Client: The target is the bacterial beta sliding clamp: MKFSVDKGIFLKNLFYIVGIVDNRSSMLILSHVLIEAKDDKIFLTATDLESSIYTSFPAKIINEGSVCVPGKRFFDVIDKLPEDDAQYQTTENGQLEVFFNKGKTKIKTLPGDDFPQIPKPEDFVYRTIKSETLSNLINKTSYCVSNDEMRKNLTGVYFDMTNPGKIKAISTDGHRMSLIEEEFENSIIEAFILPKKATNEIKKFIKDSDVLNIGVGKSFFVCDNGQTSILSRLIDVKFPDYSQVVPNNFINSFKIQKNDLISALQRIGVVLSEKTKGAKIIINKNSLEIRSLSETGESVESVDTVGDNQNIEIGFNVKYLIEALNSFENNELNISINDEVSPACIYVDEKNKDKQLAIIMPMRV

The starting minibinder is: MSPYEKIVEMVKNKSSPEELREFLKDLSKDEVQFLLMRLFFAYGTAGEDNENYEYNPFGLEDEDTIEEFLKVMIEVVKER

Predicted complex (target, then binder):
């Protein structure tokens, strides 16, 4: 195998796939990326057996062939190359030689034929989706996904297309929840849980096109932009029924400037310790007071509000509030808190509460 | 005893769906929805070893009974 390619193009495409590589796997081949040189292109593939990413790009192919390279090490080698074009050549000794203007590097390889066979999608009905739509669904929910593998059904983003013309994304870790609804005329009457790892990998290439092809099968999800494709195994555990969890009517809501609240919470967060994660929120007629007390210090902030508030004292995790607020693009938000034991419900306004909602459970402080 | 504290007691005692419906009968739709929301989040945190969070202050661990209660409460909300 012998080829030449621009450093910038090669590095960009390696970035799309290298996140799947697992150096800690008992299978050595899963730490490697498959490189194929054919049809005037380089094809890159990586897999962890749960998800696979494939990408291709034009290159000058001198001799066709294939090889597996250590993915993370090879990425670092390419990243450190001079800006000149490099030449790549396999040897009979199981190495890849990288030639650049003032030197060369040799990397140990595995045979290309040793790379695992990637499952081919079956029972797929492909639909187009705007990249912006899928990006919003993922970016506005991924922060709520659980890291607890004992709660496997909560370790991904639940996509719900059971309402024609719409797509919902829902995530929860049991302490907070995010719900997003977008218009999607090409919806397929399906619901599925996409693993957090798959959502993180999709983010890397989602902005490279305006439109994506998605496929939902029995056990797999495919997302393809025409150059880069991911095949991900779905989480096959049932997502909890959330259909009646959200109140139809919010009471005791107030308006607040998002950036004023985030700034106050960030300053409060500096005073928190490893033992103190929450702040006391005191809701007054025209203001919201935020207090923190820890062994490292005390902080008090006041933020102006508009609404019919009751005098309520309630605690929330500061990080959870900041993450929820940051998921909204709007500068003016509504927050509903009914009493000292109620969740905070964050939304834009009554017209848009079904389009984006964040829920944060209270905590003792 | 608050309504939520009563729900927690009923989960711990493995109360029947009929006993739960009888308790919910005199509550408003909004009251049932708020209990449902709290129990839903208690389901998401059931069996956590981390005692530093007060989101599930009664330490509910019986996932099967919680799921049954969630189903009943969803049905009650839909009926109203």
């Amino acid at each position: 195998m012998k080829f030449s390619v621009d450093k910038g193009i090669f590095l960009k495409n390696l970035f799309y796939i290298v996140g799947i590589v697992d150096n800690r796997s008992s299978m050595l081949i899963l730490s490697h990326v498959l490189i194929e040189a054919k049809d005037d292109k380089i094809f890159l593939t990586a897999t962890d057996l749960e998800s696979s990413i494939y990408t291709s790009f034009p290159a000058k192919i001198i001799n066709e062939g294939s090889v597996c390279v250590p993915g993370k090490r090879f990425f670092d080698v390419i990243d450190k190359l001079p800006e000149d074009d490099a030449q790549y050549q396999t040897t009979e000794n199981g190495q890849l030689e990288v030639f650049f203007n003032k030197g060369k590097t040799k990397i140990k390889t595995l045979p290309g034929d040793d790379f695992p066979q990637i499952p081919k999608p079956e029972d797929f009905v492909y639909r187009t989706i705007k990249s912006e739509t899928l990006s919003n669904l993922i970016n506005k929910t991924s922060y709520c996904v659980s890291n607890d593998e004992m709660r496997k059904n909560l370790t991904g983003v639940y996509f719900d297309m059971t309402n024609p013309g719409k797509i919902k994304a829902i995530s929860t870790d049991g302490h907070r929840m995010s719900l997003i609804e977008e218009e999607f005329e090409n919806s397929i009457i399906e619901a599925f849980i996409l693993p957090k790892k798959a959502t993180n990998e999709i983010k890397k290439f989602i902005k490279d096109s305006d439109v994506l092809n998605i496929g939902v099968g029995k056990s797999f999800f495919v997302c393809d932009n025409g150059q880069t494709s991911i095949l991900s195994r779905l989480i096959d555990v049932k997502f909890p029924d959330y259909s009646q969890v959200v109140p139809n009517n919010f009471i005791n809501s107030f308006k607040i400037q998002k950036n004023d609240l985030i700034s106050a919470l960030q300053r409060i967060g500096v005073v928190l310790s490893e033992k103190t994660k929450g702040a006391k929120i005191i809701i007054n007629k025209n203001s919201l007071e935020i207090r923190s007390l820890s062994e490292t210090g005390e902080s008090v902030e006041s933020v102006d509000t508009v609404g019919d508030n009751q005098n309520i004292e309630i605690g929330f995790n500061v990080k959870y509030l900041i993450e929820a607020l940051n998921s909204f693009e709007n500068n003016e938000l509504n927050i509903s808190i009914n009493d000292e034991v109620s969740p905070a419900c964050i939304y834009v306004d009554e017209k848009n509460k079904d389009k984006q909602l964040a829920i944060i459970m209270p905590m003792r402080v | 005893m608050s309504p939520y504290e009563k729900i927690v007691e009923m989960v711990k005692n493995k109360s029947s769906p009929e006993e739960l419906r009888e308790f919910l009968k005199d509550l408003s739709k909004d009251e049932v929805q708020f209990l449902l929301m709290r129990l839903f989040f208690a389901y998401g945190t059931a069996g956590e070893d981390n005692e530093n969070y007060e989101y599930n202050p009664f330490g509910l661990e019986d996932e099967d009974t919680i799921e049954e209660f969630l189903k009943v409460m969803i049905e009650v909300v839909k009926e109203r």

Consultant: All the structures and binding effects we discuss are computed rather than measured.

Client: What happens when the binder takes the replacement Phe40Gln?

Consultant: Phe40, on the binder's third helix, rests against the target's Thr172, Met177, Pro240, Tyr242 and Val245. With glutamine, the modelled interaction gets much weaker, and the candidate cannot be placed reliably. That largely nonpolar patch probably suits an aromatic ring better than an amide needing hydrogen-bond partners.

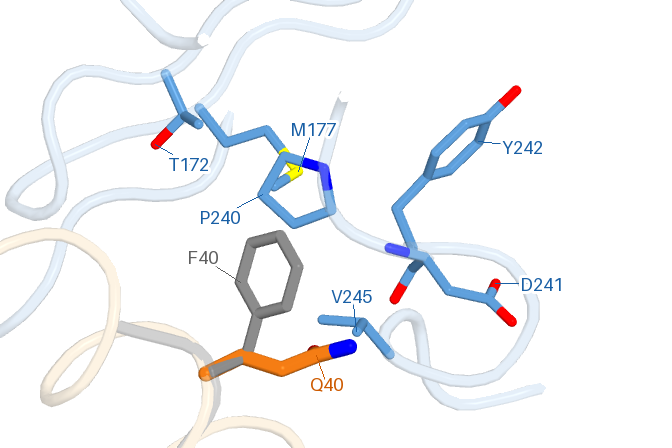
Phe40Gln is laid onto the earlier pose near the target's Met177, Pro240 and Tyr242, with the old side chain gray, the new one orange and target residues blue. In every panel, a dashed line is a polar contact in that particular model; the text counts only contacts that most of the models share.

Client: What about Phe41Tyr together with Tyr43Met?

Consultant: On that same helix, Phe41 contacts the target's Gly174 through Met177, Ile359 and Met361, while Tyr43 leans on its Pro240. The predicted interaction weakens sharply, leaving no dependable pose. Burying a hydroxyl at 41 could be costly, but so could losing the ring at 43.

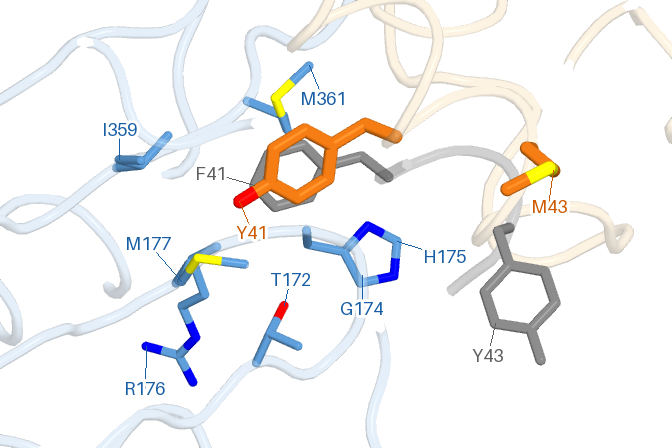
Phe41Tyr and Tyr43Met are shown with the target's Gly174, Met177, Ile359 and Met361.

Client: How does Leu36Gln with Met37Leu fare?

Consultant: Leu36 touches the target's Gln244, and Met37 lies across its Val245, Pro247 and Pro343. This candidate gives a weaker modelled interaction and an uncertain pose. Branched leucine may fit less well than flexible methionine, though either replacement could be responsible.

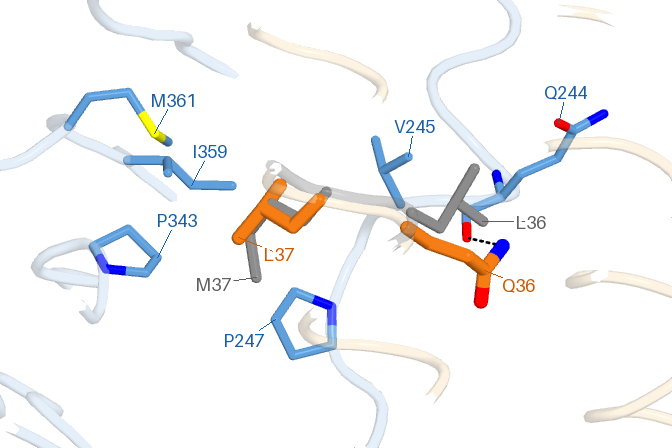
Leu36Gln and Met37Leu appear beside the target's Gln244, Val245, Pro247 and Pro343.

Client: And Gln33Met?

Consultant: Gln33, also on the third helix, hydrogen-bonds to the backbone of the target's Gln244. The computed interaction becomes far weaker, with no trustworthy placement. Methionine is similar in size but lacks the amide, so the missing hydrogen bond is the likely cause.

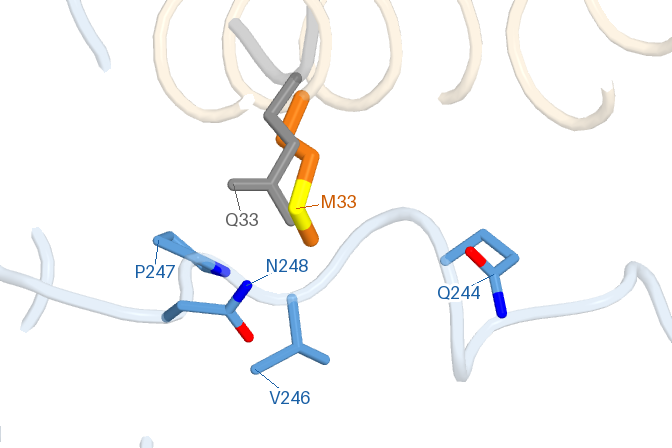
Gln33Met is drawn with the target's Gln244, Val246, Pro247 and Asn248.

Client: What does Phe34Tyr do next door?

Consultant: Phe34 has no consistent contact with the target, and the modelled interaction stays about the same. Tyrosine only grazes the target's Asp339, Val341 and Ser342, while the binder's Gln33 adds a hydrogen bond to the backbone of target Asn248. Position 34 seems peripheral enough to accept a hydroxyl. The starting design remains the running best.

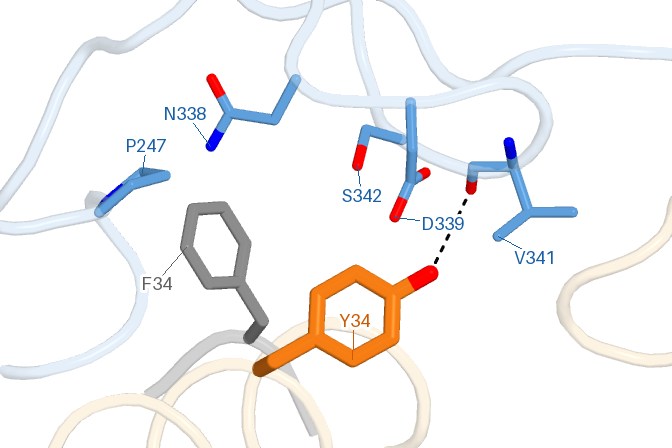
Phe34Tyr is seen near the target's Asp339, Val341 and Ser342.

Client: What comes of Ile74Tyr?

Consultant: Ile74, on the binder's fourth helix, sits against the target's Asp241. Tyrosine makes the predicted interaction weaker. The ring may be too bulky here, but without a reliable pose that is a guess.

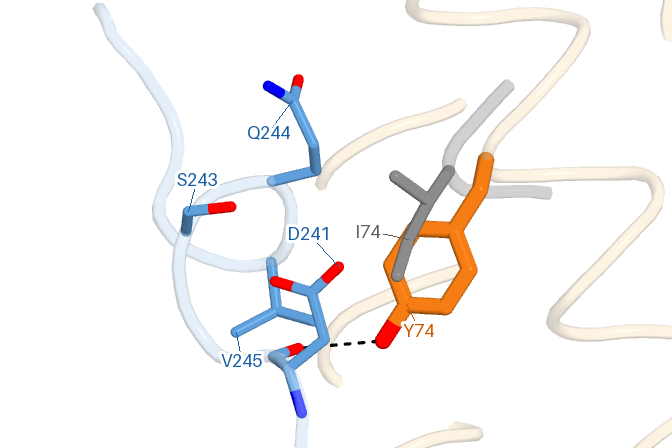
Ile74Tyr is shown alongside the target's Asp241, Ser243 and Gln244.

Client: How about Gly44Leu?

Consultant: Gly44, on the third helix, only brushes the target's Arg151, Leu154, Asp173 and Gly174. The modelled interaction gets much stronger, and this candidate becomes the running best. Leucine nestles against the target's Leu154, Gly174 and Pro240, and its backbone hydrogen-bonds to target Arg151. It probably fills a nonpolar hollow that glycine leaves empty, and it favors a helix more than glycine does. Farther away, the binder's Asp30 and Gln33 gain hydrogen bonds to the target's Asn249 and Asn248 backbone, respectively.

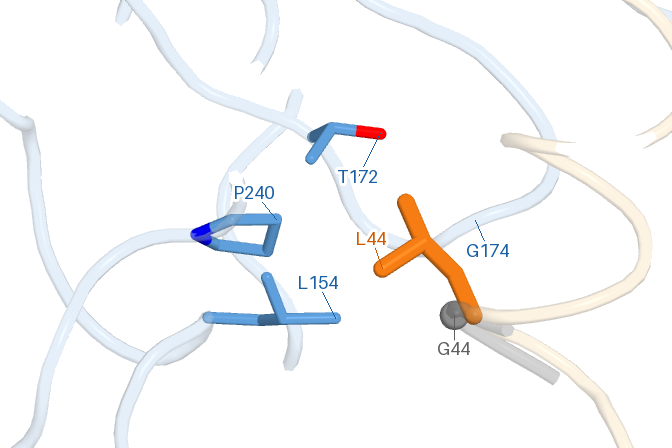
Gly44Leu appears among the target's Leu154, Thr172, Gly174 and Pro240.

Client: With Leu44 carried forward, what does Phe34Asn do?

Consultant: In the running best, Phe34 touches the target's Pro247 and Asn338. The computed interaction is essentially unchanged, so the replacement is not kept. Asparagine only skims target Asn338, which suggests the ring's contacts contribute little.

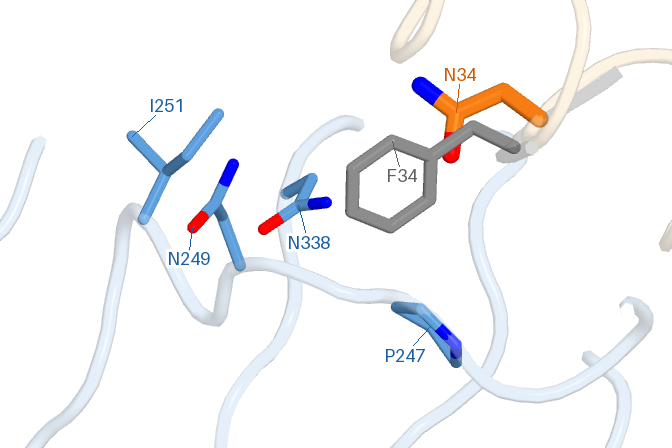
Phe34Asn is drawn near the target's Pro247 and Asn338.

Client: And Leu36Ala paired with Lys78Asn?

Consultant: Leu36 contacts the target's Gln244 and Val245, and Lys78, on the fourth helix, lies against that same glutamine. The modelled interaction holds roughly steady, and neither is kept. Alanine hardly reaches target Val245, while asparagine hydrogen-bonds to target Gln244. Either both positions tolerate these shorter side chains, or the new bond offsets the lost packing.

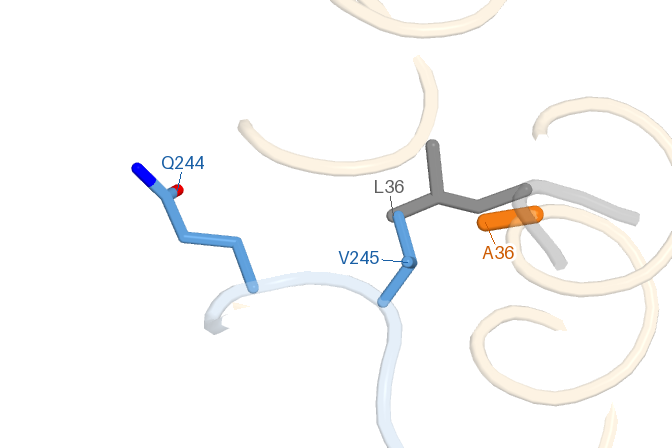
Leu36Ala is shown beside the target's Gln244 and Val245.

Client: What happens with Gln33Leu?

Consultant: Gln33 now hydrogen-bonds to the backbone of the target's Gln244, Val246 and Asn248, and rests on its Pro247. The predicted interaction gets far weaker. Leucine makes only glancing contact with this loop and none of those bonds. Together with the methionine result, this suggests that the exposed backbone wants a polar partner, for which nonpolar bulk is no substitute.

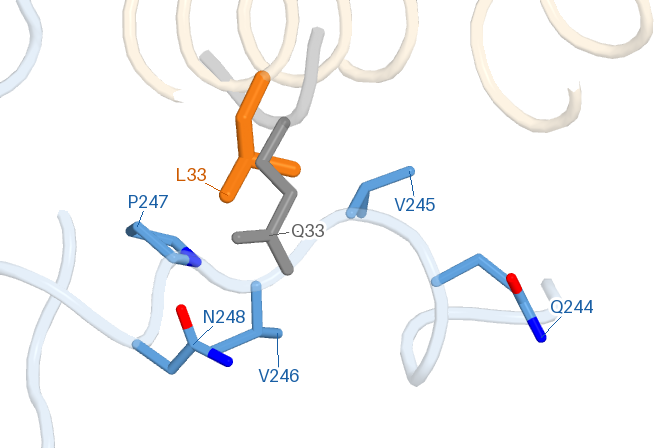
Gln33Leu is seen along the target's loop from Gln244 to Asn248.

Client: How do Phe34Arg and Tyr55Ser fare together?

Consultant: Phe34 touches the target's Pro247 and Asn338, while Tyr55, in the loop after the third helix, only grazes target Pro362. The modelled interaction gets stronger, making this the running best. Arginine keeps the contact with target Pro247, and serine hydrogen-bonds to the target's His175 and Gly174 backbone. A small hydroxyl side chain may reach partners that tyrosine overshoots, but neither replacement appears alone, so the credit cannot be divided.

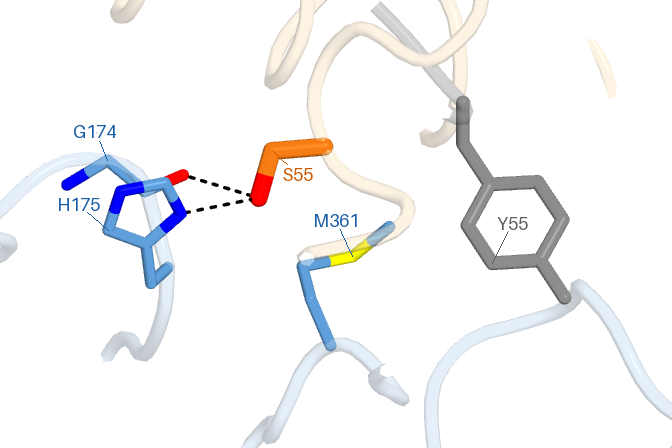
Tyr55Ser is shown near the target's Gly174, His175 and Met361, with the old binder laid onto the new pose.

Client: Keeping both, what about Asp30Ser with Glu54Trp?

Consultant: Asp30, on the third helix, hydrogen-bonds to the target's Asn249. Glu54, in the loop, touches the target's Val341, pairs backbone to backbone with its Pro362 and forms a salt bridge with its Arg364. There is no real change in the computed interaction, so the running best stands. Serine loses the hydrogen bond, while tryptophan keeps the backbone pairing and spreads over the target's Val341 and Pro362 through Arg364. Broader packing may compensate for the lost polar contacts.

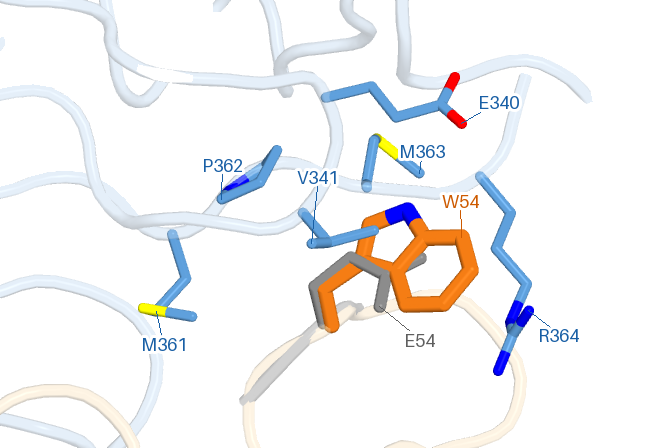
Glu54Trp appears with the target's Val341, Pro362, Met363 and Arg364.

Client: And Phe41Tyr combined with Glu54Gln?

Consultant: Phe41 sits among the target's Gly174, Arg176, Met177, Ile359 and Met361, and Glu54 has the contacts just described. The modelled interaction weakens. Of those five target residues, tyrosine retains only Gly174 and Met361. Glutamine keeps the backbone bond but gives up the salt bridge and the contact with target Val341. Both candidates containing Tyr41 lose ground in the predictions, hinting that the pocket dislikes a hydroxyl, although each carries a second replacement.

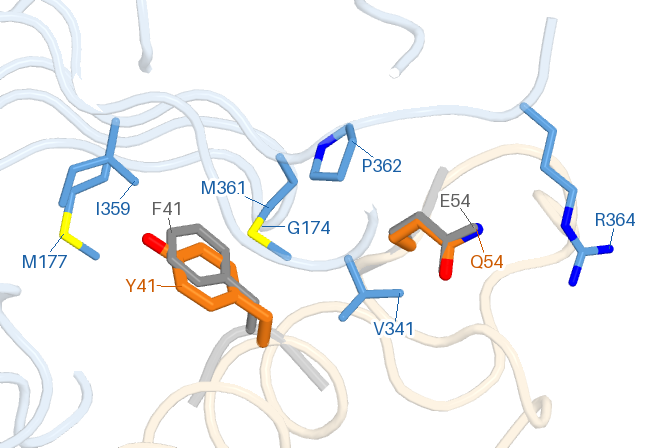
Phe41Tyr and Glu54Gln are drawn with the target's Met177, Ile359, Met361, Pro362 and Arg364.

Client: What does Asn52Trp do?

Consultant: Asn52, in the same binder loop, makes a backbone-to-backbone hydrogen bond with the target's Arg364. The result is a weaker predicted interaction. Tryptophan preserves that bond and adds contacts with the target's Lys275, Lys277 and Met363, but the binder's Arg34, Phe41 and Tyr43 each lose a contact. The large ring may nudge the third helix out of its seat.

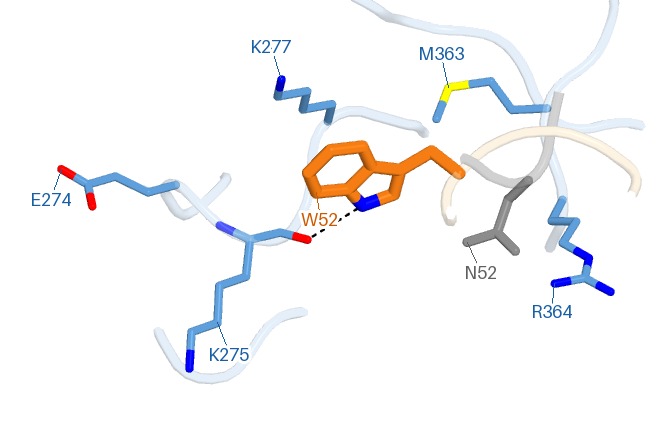
Asn52Trp is shown near the target's Lys275, Lys277, Met363 and Arg364.

Client: How about Leu44Ala with Asn52Asp?

Consultant: Leu44 lies against the target's Leu154, Thr172, Gly174 and Pro240, and its backbone bonds to target Arg151. Asn52 pairs with the backbone of target Arg364. Here the modelled interaction becomes much weaker. Both backbone bonds survive and aspartate touches target Met363, but alanine loses all of leucine's packing. The binder's Glu48 also loses its salt bridge to target Arg151. An emptied hollow fits the earlier comparison with glycine, though aspartate may contribute.

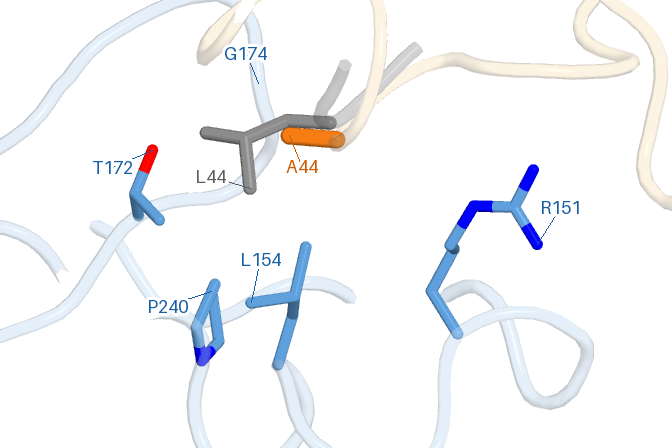
Leu44Ala is seen among the target's Arg151, Leu154, Thr172, Gly174 and Pro240.

Client: What comes of Lys78Arg?

Consultant: Lys78 rests against the target's Gln244. With arginine, the computed interaction gets weaker. The new side chain hydrogen-bonds to target Ser243 instead, while the binder's Asp30, Arg34 and Phe41 each lose a contact. Staying with target Gln244, as lysine and asparagine do, may matter, but the contacts do not fully explain this result.

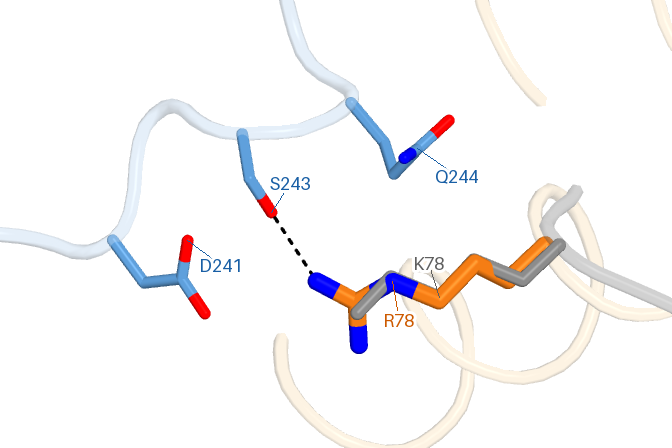
Lys78Arg is drawn beside the target's Asp241, Ser243 and Gln244.

Client: Which design is best overall?

Consultant: It is the one carrying Gly44Leu, Phe34Arg and Tyr55Ser, with a confidently predicted interface and a much stronger modelled interaction than the start. Its sequence is: MSPYEKIVEMVKNKSSPEELREFLKDLSKDEVQRLLMRLFFAYLTAGEDNENYESNPFGLEDEDTIEEFLKVMIEVVKER

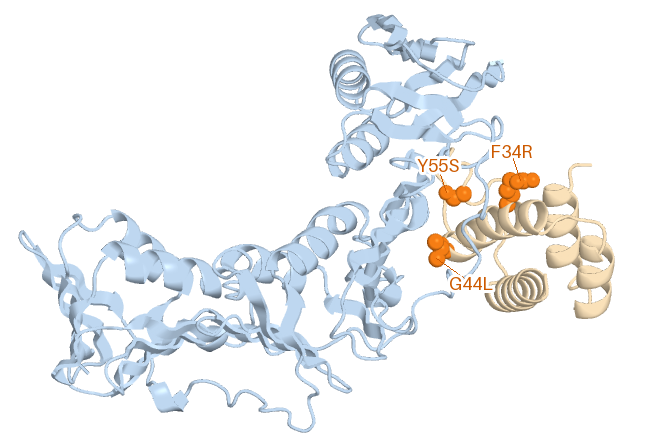
The whole final complex shows the target in pale blue, the binder in pale orange and side chains that differ from the start as orange spheres.

Client: So what does this target want from a binder?

Consultant: The predictions favor a nonpolar face on the binder's third helix. Phe40 covers the target's Met177, Pro240, Tyr242 and Val245, and Leu44 fills the space by its Leu154 and Gly174. Met37 and Phe41 share that face, though their individual importance is less certain. Beside it, they favor a glutamine at binder position 33 to hydrogen-bond with the target's backbone between Gln244 and Asn248.

The binder's loop pairs with the target's backbone through positions 52 and 54, and a small polar residue at 55 appears to suit target His175. Position 34 accepts varied side chains.

The predictions argue against nonpolar residues at binder position 33, glutamine at 40, very small residues at 44 and, tentatively, tyrosine at 41. They also discourage the bulkier Trp52, Tyr74 and Arg78: added size pays off most clearly where a nonpolar space is waiting for it.